A glutamate projecting from a helix is the most distinctive residue of this site on a universal stress protein from Sphaerotilaceae. Hydrophobic side chains follow it along the helix, and a strand runs alongside. The binder is an antibody Fv. All structures, and all judgments of whether a mutation strengthens, weakens or preserves binding, are computed rather than measured.

Target: DHPMNTALIPIDGSSSSLRALAFALHALRGRPDAQIHVLNVQAPLLHPWPGKLVSPDMIDAELRSDGEKLLVQAEIMALAAGIGSVAHVSIGAAAQEITAYAAKHGCDVIVMGTRGMGAVANLVVGSVAQRVVHLATVPVTLVK

Starting design: VH: EVQLVESGGGLVQPGGSLRLSCAASEFDFSYKKMSWVRQAPGKGLEWVSVIVPGGVTAYADSVKGRFTISRDNSKNTLYLQMNSLRAEDTGVYYCARYRLNSFEYWGQGTLVTVSS VL: DIQMTQSPSSLSASVGDRVTITCQASQDIKKNLNWYQQKPGKAPKLLIFDATSLQTGVPSRFSASGSGTDFTFTISSLQPEDIATYYCHQYFSVPQTFGQGTRLEIK

In silico complex, binder last:
Amino acid sequence: DHPMNTALIPIDGSSSSLRALAFALHALRGRPDAQIHVLNVQAPLLHPWPGKLVSPDMIDAELRSDGEKLLVQAEIMALAAGIGSVAHVSIGAAAQEITAYAAKHGCDVIVMGTRGMGAVANLVVGSVAQRVVHLATVPVTLVK
Amino acid sequence: EVQLVESGGGLVQPGGSLRLSCAASEFDFSYKKMSWVRQAPGKGLEWVSVIVPGGVTAYADSVKGRFTISRDNSKNTLYLQMNSLRAEDTGVYYCARYRLNSFEYWGQGTLVTVSS
Amino acid sequence: DIQMTQSPSSLSASVGDRVTITCQASQDIKKNLNWYQQKPGKAPKLLIFDATSLQTGVPSRFSASGSGTDFTFTISSLQPEDIATYYCHQYFSVPQTFGQGTRLEIK
């Protein structure tokens, strides 16, 4: 048997990602060992802020702060549901970071929205979701 | 630089109450998850409580029903209302700010002594 | 509740020694573990997060490994300023819990 006890939910601030989280929280409700991991992936920032010299460490810290803010609602939802949650921010290409995280942290399933913040009207499944389905070595659940 | 300054500790008799405060500065307090962590004299660290943005809270079993964590985002201040204090509540109380899942910043602590 | 057991409870070592501290969780906590250093009279300081990741500004002589139930914290070459008590901390579930601490002294 392959129980779904640890779900990874990529969060990008979109309503789609929060619906995916709500789905995962509902599916895991009442399971004593259930845990959710909420992950935000920040793209590398290659351009310094205007009028200011910034080090790579300062850029990294700002990206991680931005990611942390995007995870706030997810953490609220998880604590309100009484389900243990782990929050993480990665910097890199979204699909690669999502699948690497799942492997590194032993997630049983990836639960994600079909679309992100930059949804294109002609796409049924956004580019990140498509690449995650291609790259993942664990089940992927797409939530509309 | 991030600063957390606790106050409100002191000597109190068993059954008494104290309200601890933690003044926060140099960061956007309103979106940060915060905790109280305590340490009895000569002992290890014990997690007491957490409050997330939006006001959802959780408590250690040892303080549940007696302690209330709260925040006032307009004053950048975290509080711990401690009622029905017991001798085992004696210790240094630290205010701690999460960075995701870890306590990246800690205050200096404030001492609470519960003794008759 | 998840119990975190550290070994040893105290340790004496010489400057330059390799120091190893272990932390065992009463259940699988994945990589949901942090390590803190607390010097006498001071607040704790985060050294390692997510089981293996070094906090910014922490010297590279500090490292950690492990997942599941068994975790290891290592100081590759002990320095005089490393005198402290070291704590592991699990965030897998509420209530969060700390190990009982390992007191490190220079002999």
């Amino acid at each position: 048997d392959h129980p779904m006890n640890t779900a990874l939910i990529p969060i990008d601030g979109s309503s789609s990602s929060l619906r995916a989280l709500a789905f995962a929280l509902h599916a895991l409700r009442g399971r004593p060992d259930a845990q959710i991991h909420v992950l935000n992936v920040q793209a590398p920032l290659l351009h310094p802020w205007p009028g200011k010299l910034v080090s790579p460490d300062m850029i990294d810290a700002e990206l991680r702060s931005d990611g942390e803010k995007l995870l706030v609602q997810a953490e609220i939802m998880a604590l309100a549901a009484g389900i243990g949650s782990v929050a993480h921010v990665s910097i890199g290409a979204a699909a690669q970071e999502i699948t690497a995280y799942a492997a590194k942290h032993g997630c049983d399933v990836i639960v994600m929205g079909t679309r992100g913040m930059g949804a294109v009207a002609n796409l049924v499944v956004g580019s990140v979701a498509q690449r995650v389905v291609h790259l993942a070595t664990v089940p992927v659940t797409l939530v509309k | 630089e991030v600063q957390l300054v606790e106050s409100g500790g002191g000597l109190v008799q068993p059954g008494g109450s104290l309200r601890l405060s933690c003044a926060a500065s140099e960061f956007d307090f309103s979106y940060k998850k915060m905790s109280w962590v305590r340490q009895a004299p000569g002992k290890g660290l014990e997690w007491v409580s957490v409050i997330v943005p939006g006001g959802v809270t959780a408590y250690a079993d040892s303080v549940k029903g007696r302690f209330t964590i709260s925040r006032d985002n307009s004053k950048n201040t975290l509080y711990l209302q401690m009622n029905s204090l017991r001798a085992e509540d004696t210790g240094v109380y630290y205010c701690a700010r999460y960075r995701l899942n870890s306590f990246e910043y800690w205050g200096q602590g404030t001492l609470v002594t519960v003794s008759s | 509740d998840i119990q975190m057991t550290q070994s040893p409870s105290s340790l004496s070592a010489s400057v330059g020694d390799r120091v190893t501290i272990t932390c065992q969780a009463s259940q699988d906590i994945k990589k949901n573990l942090n390590w803190y250093q607390q010097k006498p009279g001071k607040a704790p300081k985060l050294l390692i997060f997510d089981a293996t990741s070094l906090q910014t500004g922490v010297p590279s002589r500090f490292s950690a490994s492990g997942s599941g139930t068994d975790f290891t914290f290592t100081i590759s070459s002990l320095q005089p300023e490393d005198i402290a008590t070291y704590y592991c901390h699990q965030y897998f579930s509420v209530p969060q819990t700390f190990g009982q601490g390992t007191r490190l002294e220079i002999k």

Numbering is sequential along each chain, not by an antibody scheme. Binder residues are marked heavy or light, and all others are the target's. Initially, heavy K32 pairs with the glutamate, E68, while CDR-H3 lies against the strand at V86–H88. Each mutant is built on and compared with the baseline, the best design so far, and only improvements carry forward.

## Heavy N101Q/light N32F

What heavy N101Q/light N32F produces is much weaker predicted binding. In the baseline, heavy N101 in CDR-H3 rests against V86 and hydrogen-bonds to the A87 backbone, while light N32 in CDR-L1 hydrogen-bonds to Q35. The mutant cannot be placed reliably on the target, and neither mutation can be singled out.

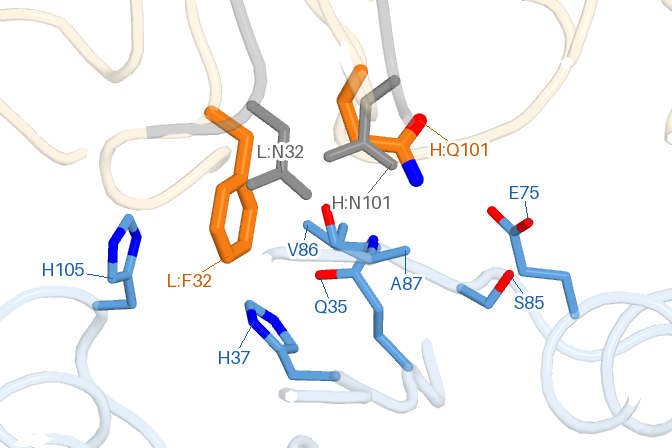
Heavy N101Q/light N32F is shown near target Q35, V86 and A87, with old side chains gray, new ones orange and target residues blue. Each close-up shows one of several predicted models, with close polar atoms joined by dashes; a bond that most other predictions lack is treated as absent in the text.

## Heavy N101R

Grafting heavy N101R onto the baseline greatly loosens its predicted grip. Again no reliable complex emerges, this time from a single mutation. The short asparagine amide probably suits the strand backbone in a way that a long, charged side chain cannot.

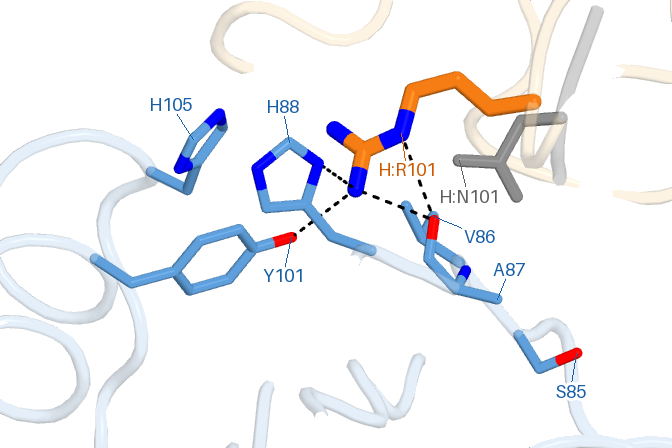
Heavy N101R is shown with target V86, A87 and H88.

## Light K31L

Per the model, binding after light K31L moves sharply upward. The CDR-L1 lysine only grazes K104, whereas leucine settles against K104 and H105, and neighboring light K30 gains contact with T6. The mutation plausibly replaces repulsion between like charges with nonpolar packing. This mutant becomes the baseline.

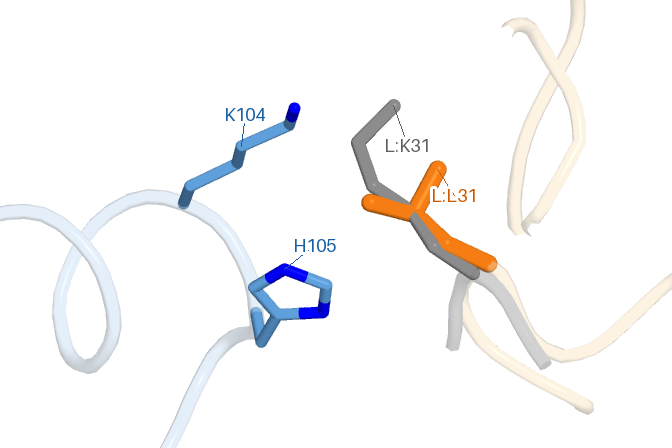
Light K31L is shown with target K104 and H105.

## Heavy Y31H

Heavy Y31H produces weaker predicted binding. The CDR-H1 tyrosine hydrogen-bonds to S65 and lies across E68, K69 and V72 on the helix. Histidine merely brushes K69 and V72, suggesting that the smaller ring cannot span the same surface.

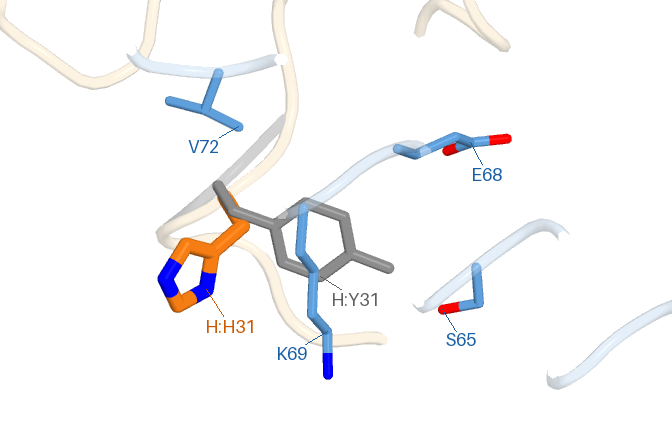
Heavy Y31H is shown with target S65, E68, K69 and V72.

## Heavy P53A/T57S

Adding heavy P53A/T57S to the baseline improves its modelled grip. In CDR-H2, heavy A53 touches V72 more lightly than proline does, and heavy S57 keeps threonine's marginal contact with L79. These contacts do not explain the gain. Both mutations are kept.

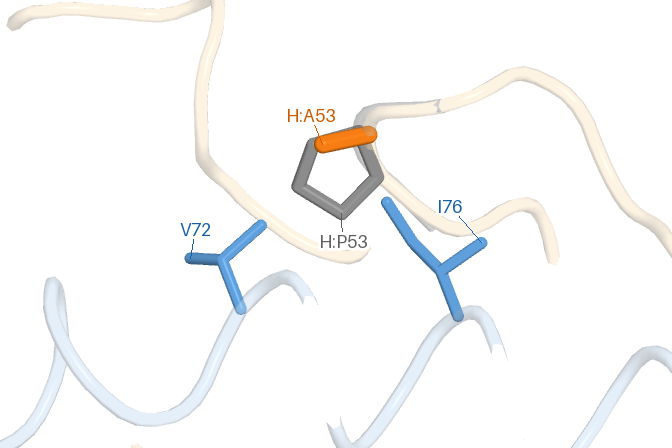
Heavy P53A is shown with target V72 and I76.

## Heavy K32R with light T52S/P95I

After heavy K32R with light T52S/P95I, computed binding moves upward. Arginine preserves the salt bridge to E68, and neither mutated light position contacts the target steadily, before or after. Elsewhere, heavy R99 gains a salt bridge to E68, light Q27 a hydrogen bond to D33 and light V94 contact with L79, while heavy L100 leaves V89. The benefit may lie in this wider adjustment, though no single mutation can be credited. All three enter the baseline.

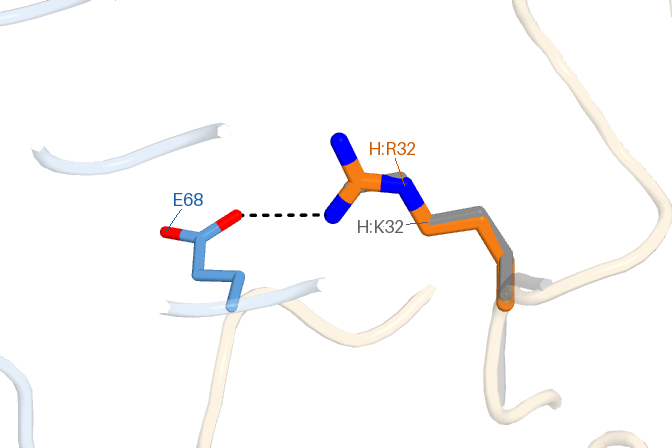
Heavy K32R is shown with target E68.

## Heavy K33Y/V52M/N101Y

What heavy K33Y/V52M/N101Y yields is far weaker predicted binding. Baseline heavy K33 forms a salt bridge with E75, heavy V52 sits against I76 and L79, and heavy N101 bonds to the strand. The mutant has no dependable binding orientation. Losing the asparagine could suffice, although the lost charge pair may also contribute.

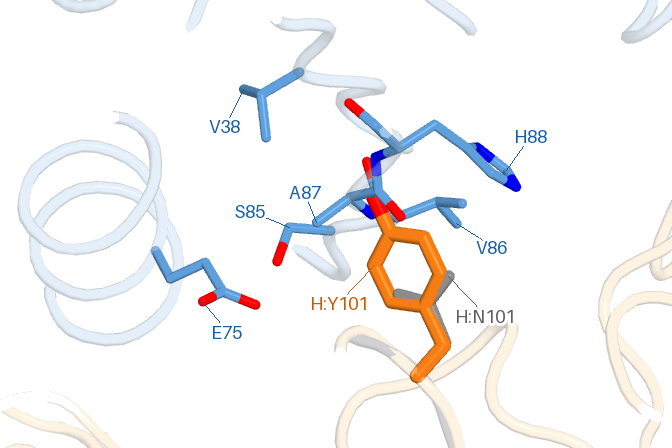
Heavy N101Y is laid onto the earlier design's pose, near target E75, V86 and A87.

## Heavy Y31G/G54R with light D50Y

Grafting on heavy Y31G/G54R with light D50Y greatly loosens the predicted grip. Heavy position 31 skims V72 either way, while heavy R54 loses glycine's faint contact with I76. In CDR-L2, light D50 contacts and hydrogen-bonds to H88, but tyrosine engages H105 instead. CDR-L1 also loses its packing against T6 and K104. New contacts with I76 and G82 apparently do not compensate.

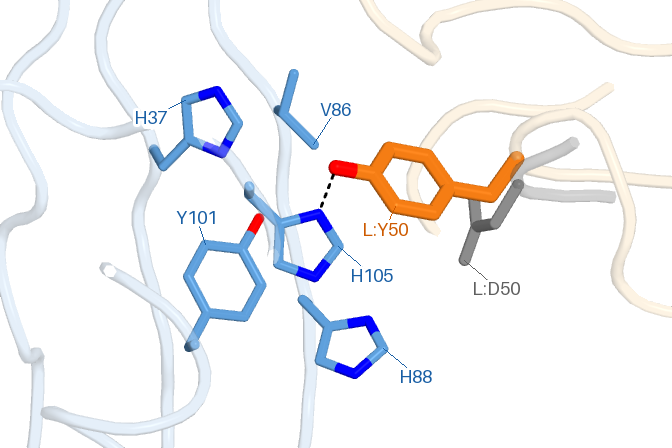
Light D50Y is shown with target H88 and H105.

## Heavy L100M with light N32F/F92Y

Per the model, binding after heavy L100M with light N32F/F92Y moves steeply downward. Methionine retains leucine's contacts with E68 and A87 but loses H88. Light F32 trades the Q35 hydrogen bond for packing against Q35, H37, V86 and H105, while light Y92 engages Q35 just as phenylalanine does. Light K30 leaves T6. The added aromatic surface seems a poor substitute for the lost contacts.

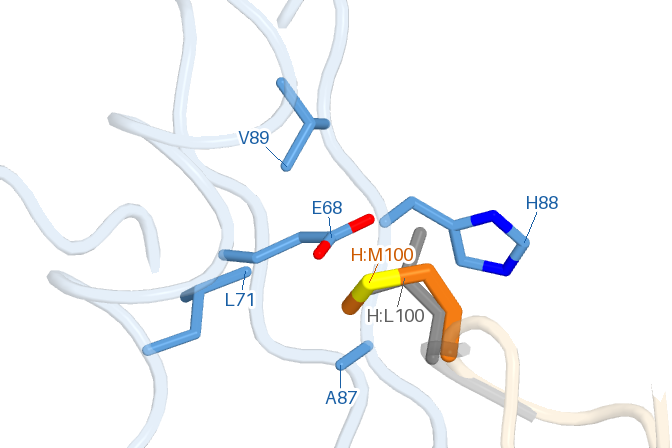
Heavy L100M is shown with target E68, A87 and H88.

## Heavy R99I/L100I with light L31F

Heavy R99I/L100I with light L31F produces much weaker computed binding. Heavy I99 cannot maintain the E68 salt bridge, heavy I100 loses H88, and light F31 only grazes K104 and H105. Light D50 also loses its H88 hydrogen bond and light K30 its T6 contact, although light V94 gains G82. Both charge and shape may matter, but their effects cannot be separated.

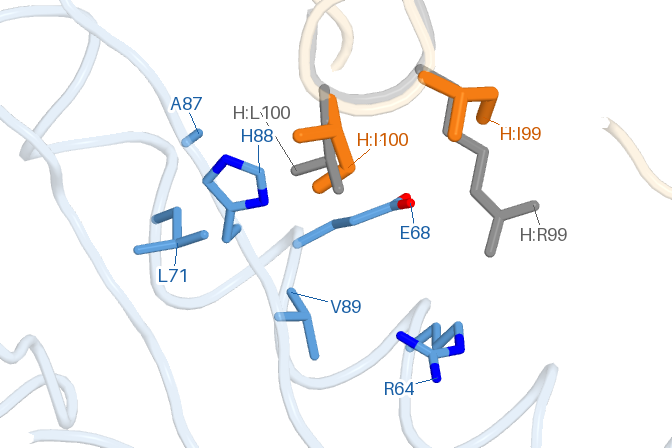
Heavy R99I/L100I is shown with target E68, A87 and H88.

## Heavy A58S

Introducing heavy A58S leaves the baseline's predicted grip about unchanged. Either side chain only just reaches L79 from CDR-H2, so the added hydroxyl appears to offer little. Alanine is retained.

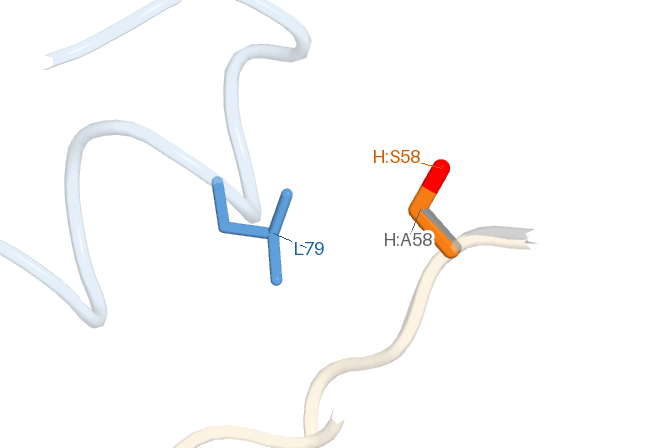
Heavy A58S is shown with target L79.

## Heavy Y31H on the updated baseline

Modelled binding after heavy Y31H moves neither clearly up nor down. Unlike in the earlier baseline, tyrosine here has only a glancing contact with V72, which histidine matches. The mutation probably costs little because the broader helix contacts are already gone. Tyrosine stays.

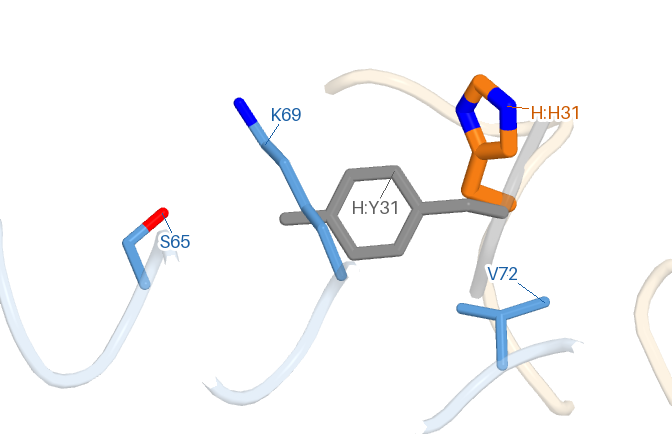
Heavy Y31H is shown with target S65, K69 and V72.

## Heavy L100I/N101K with light L31Y

What heavy L100I/N101K with light L31Y gives is far weaker predicted binding. Heavy I100 leaves E68 and scarcely reaches A87 and H88. Heavy K101 still meets V86 but lacks the A87 backbone bond, and light Y31 retains only a faint K104 contact. Despite a new G82 contact, the heavy R99 salt bridge and the light-chain contacts with D33 and T6 disappear, suggesting a poorer fit across the site.

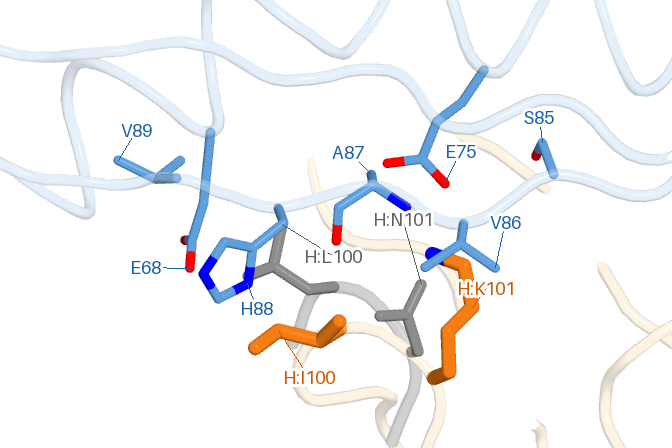
Heavy L100I/N101K is shown with target E68, V86, A87 and H88.

## Heavy Y31L/light Y91N

Grafting heavy Y31L/light Y91N onto the baseline loosens its predicted grip. Heavy position 31 remains peripheral. In CDR-L3, light Y91 presses against V86, whereas asparagine only brushes S85 and V86. The light N32 bond to Q35 and the light K30 contact with T6 also lapse. Loss of the light-chain ring is the likelier cause, though it is not tested alone.

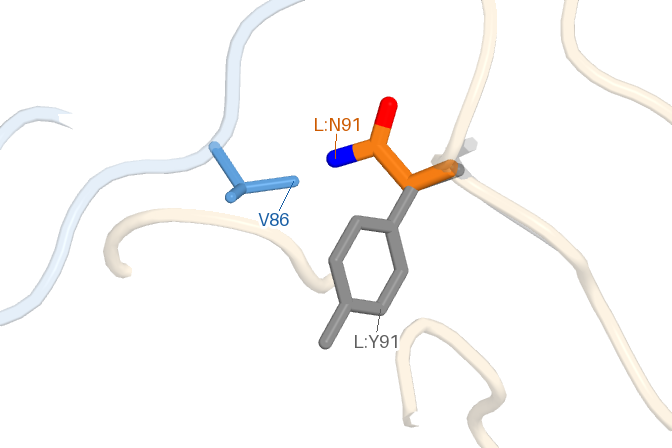
Light Y91N is shown with target V86.

## Final design and target preferences

The best design carries heavy K32R/P53A/T57S and light K31L/T52S/P95I. Its interface is confidently modelled, and its predicted binding is far stronger than that of the starting design.

Final design: VH: EVQLVESGGGLVQPGGSLRLSCAASEFDFSYRKMSWVRQAPGKGLEWVSVIVAGGVSAYADSVKGRFTISRDNSKNTLYLQMNSLRAEDTGVYYCARYRLNSFEYWGQGTLVTVSS VL: DIQMTQSPSSLSASVGDRVTITCQASQDIKLNLNWYQQKPGKAPKLLIFDASSLQTGVPSRFSASGSGTDFTFTISSLQPEDIATYYCHQYFSVIQTFGQGTRLEIK

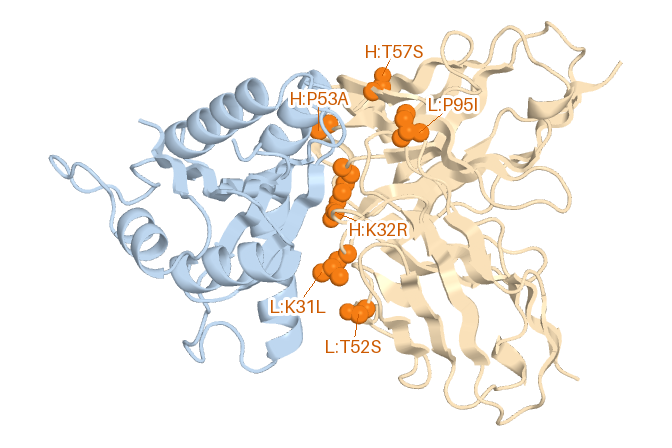
The final complex is shown with the target pale blue, the binder pale orange and side chains that differ from the start as orange spheres.

The predictions most directly favor asparagine at heavy 101, bonded to the A87 backbone, and leucine at light 31, against K104 and H105. The other preferences rest on contacts and combined mutations. Along the helix, they favor positive side chains at heavy 32 and 99 for E68 and at heavy 33 for E75, with compact hydrophobic residues at heavy 52 and 56 around L79. Along the strands, they favor leucine at heavy 100 and aspartate at light 50 for H88, tyrosine at light 91 for V86, and asparagine at light 32 for Q35. They disfavor longer side chains at heavy 101, lysine or aromatic rings at light 31, and trading hydrogen bonds or salt bridges for hydrophobic bulk.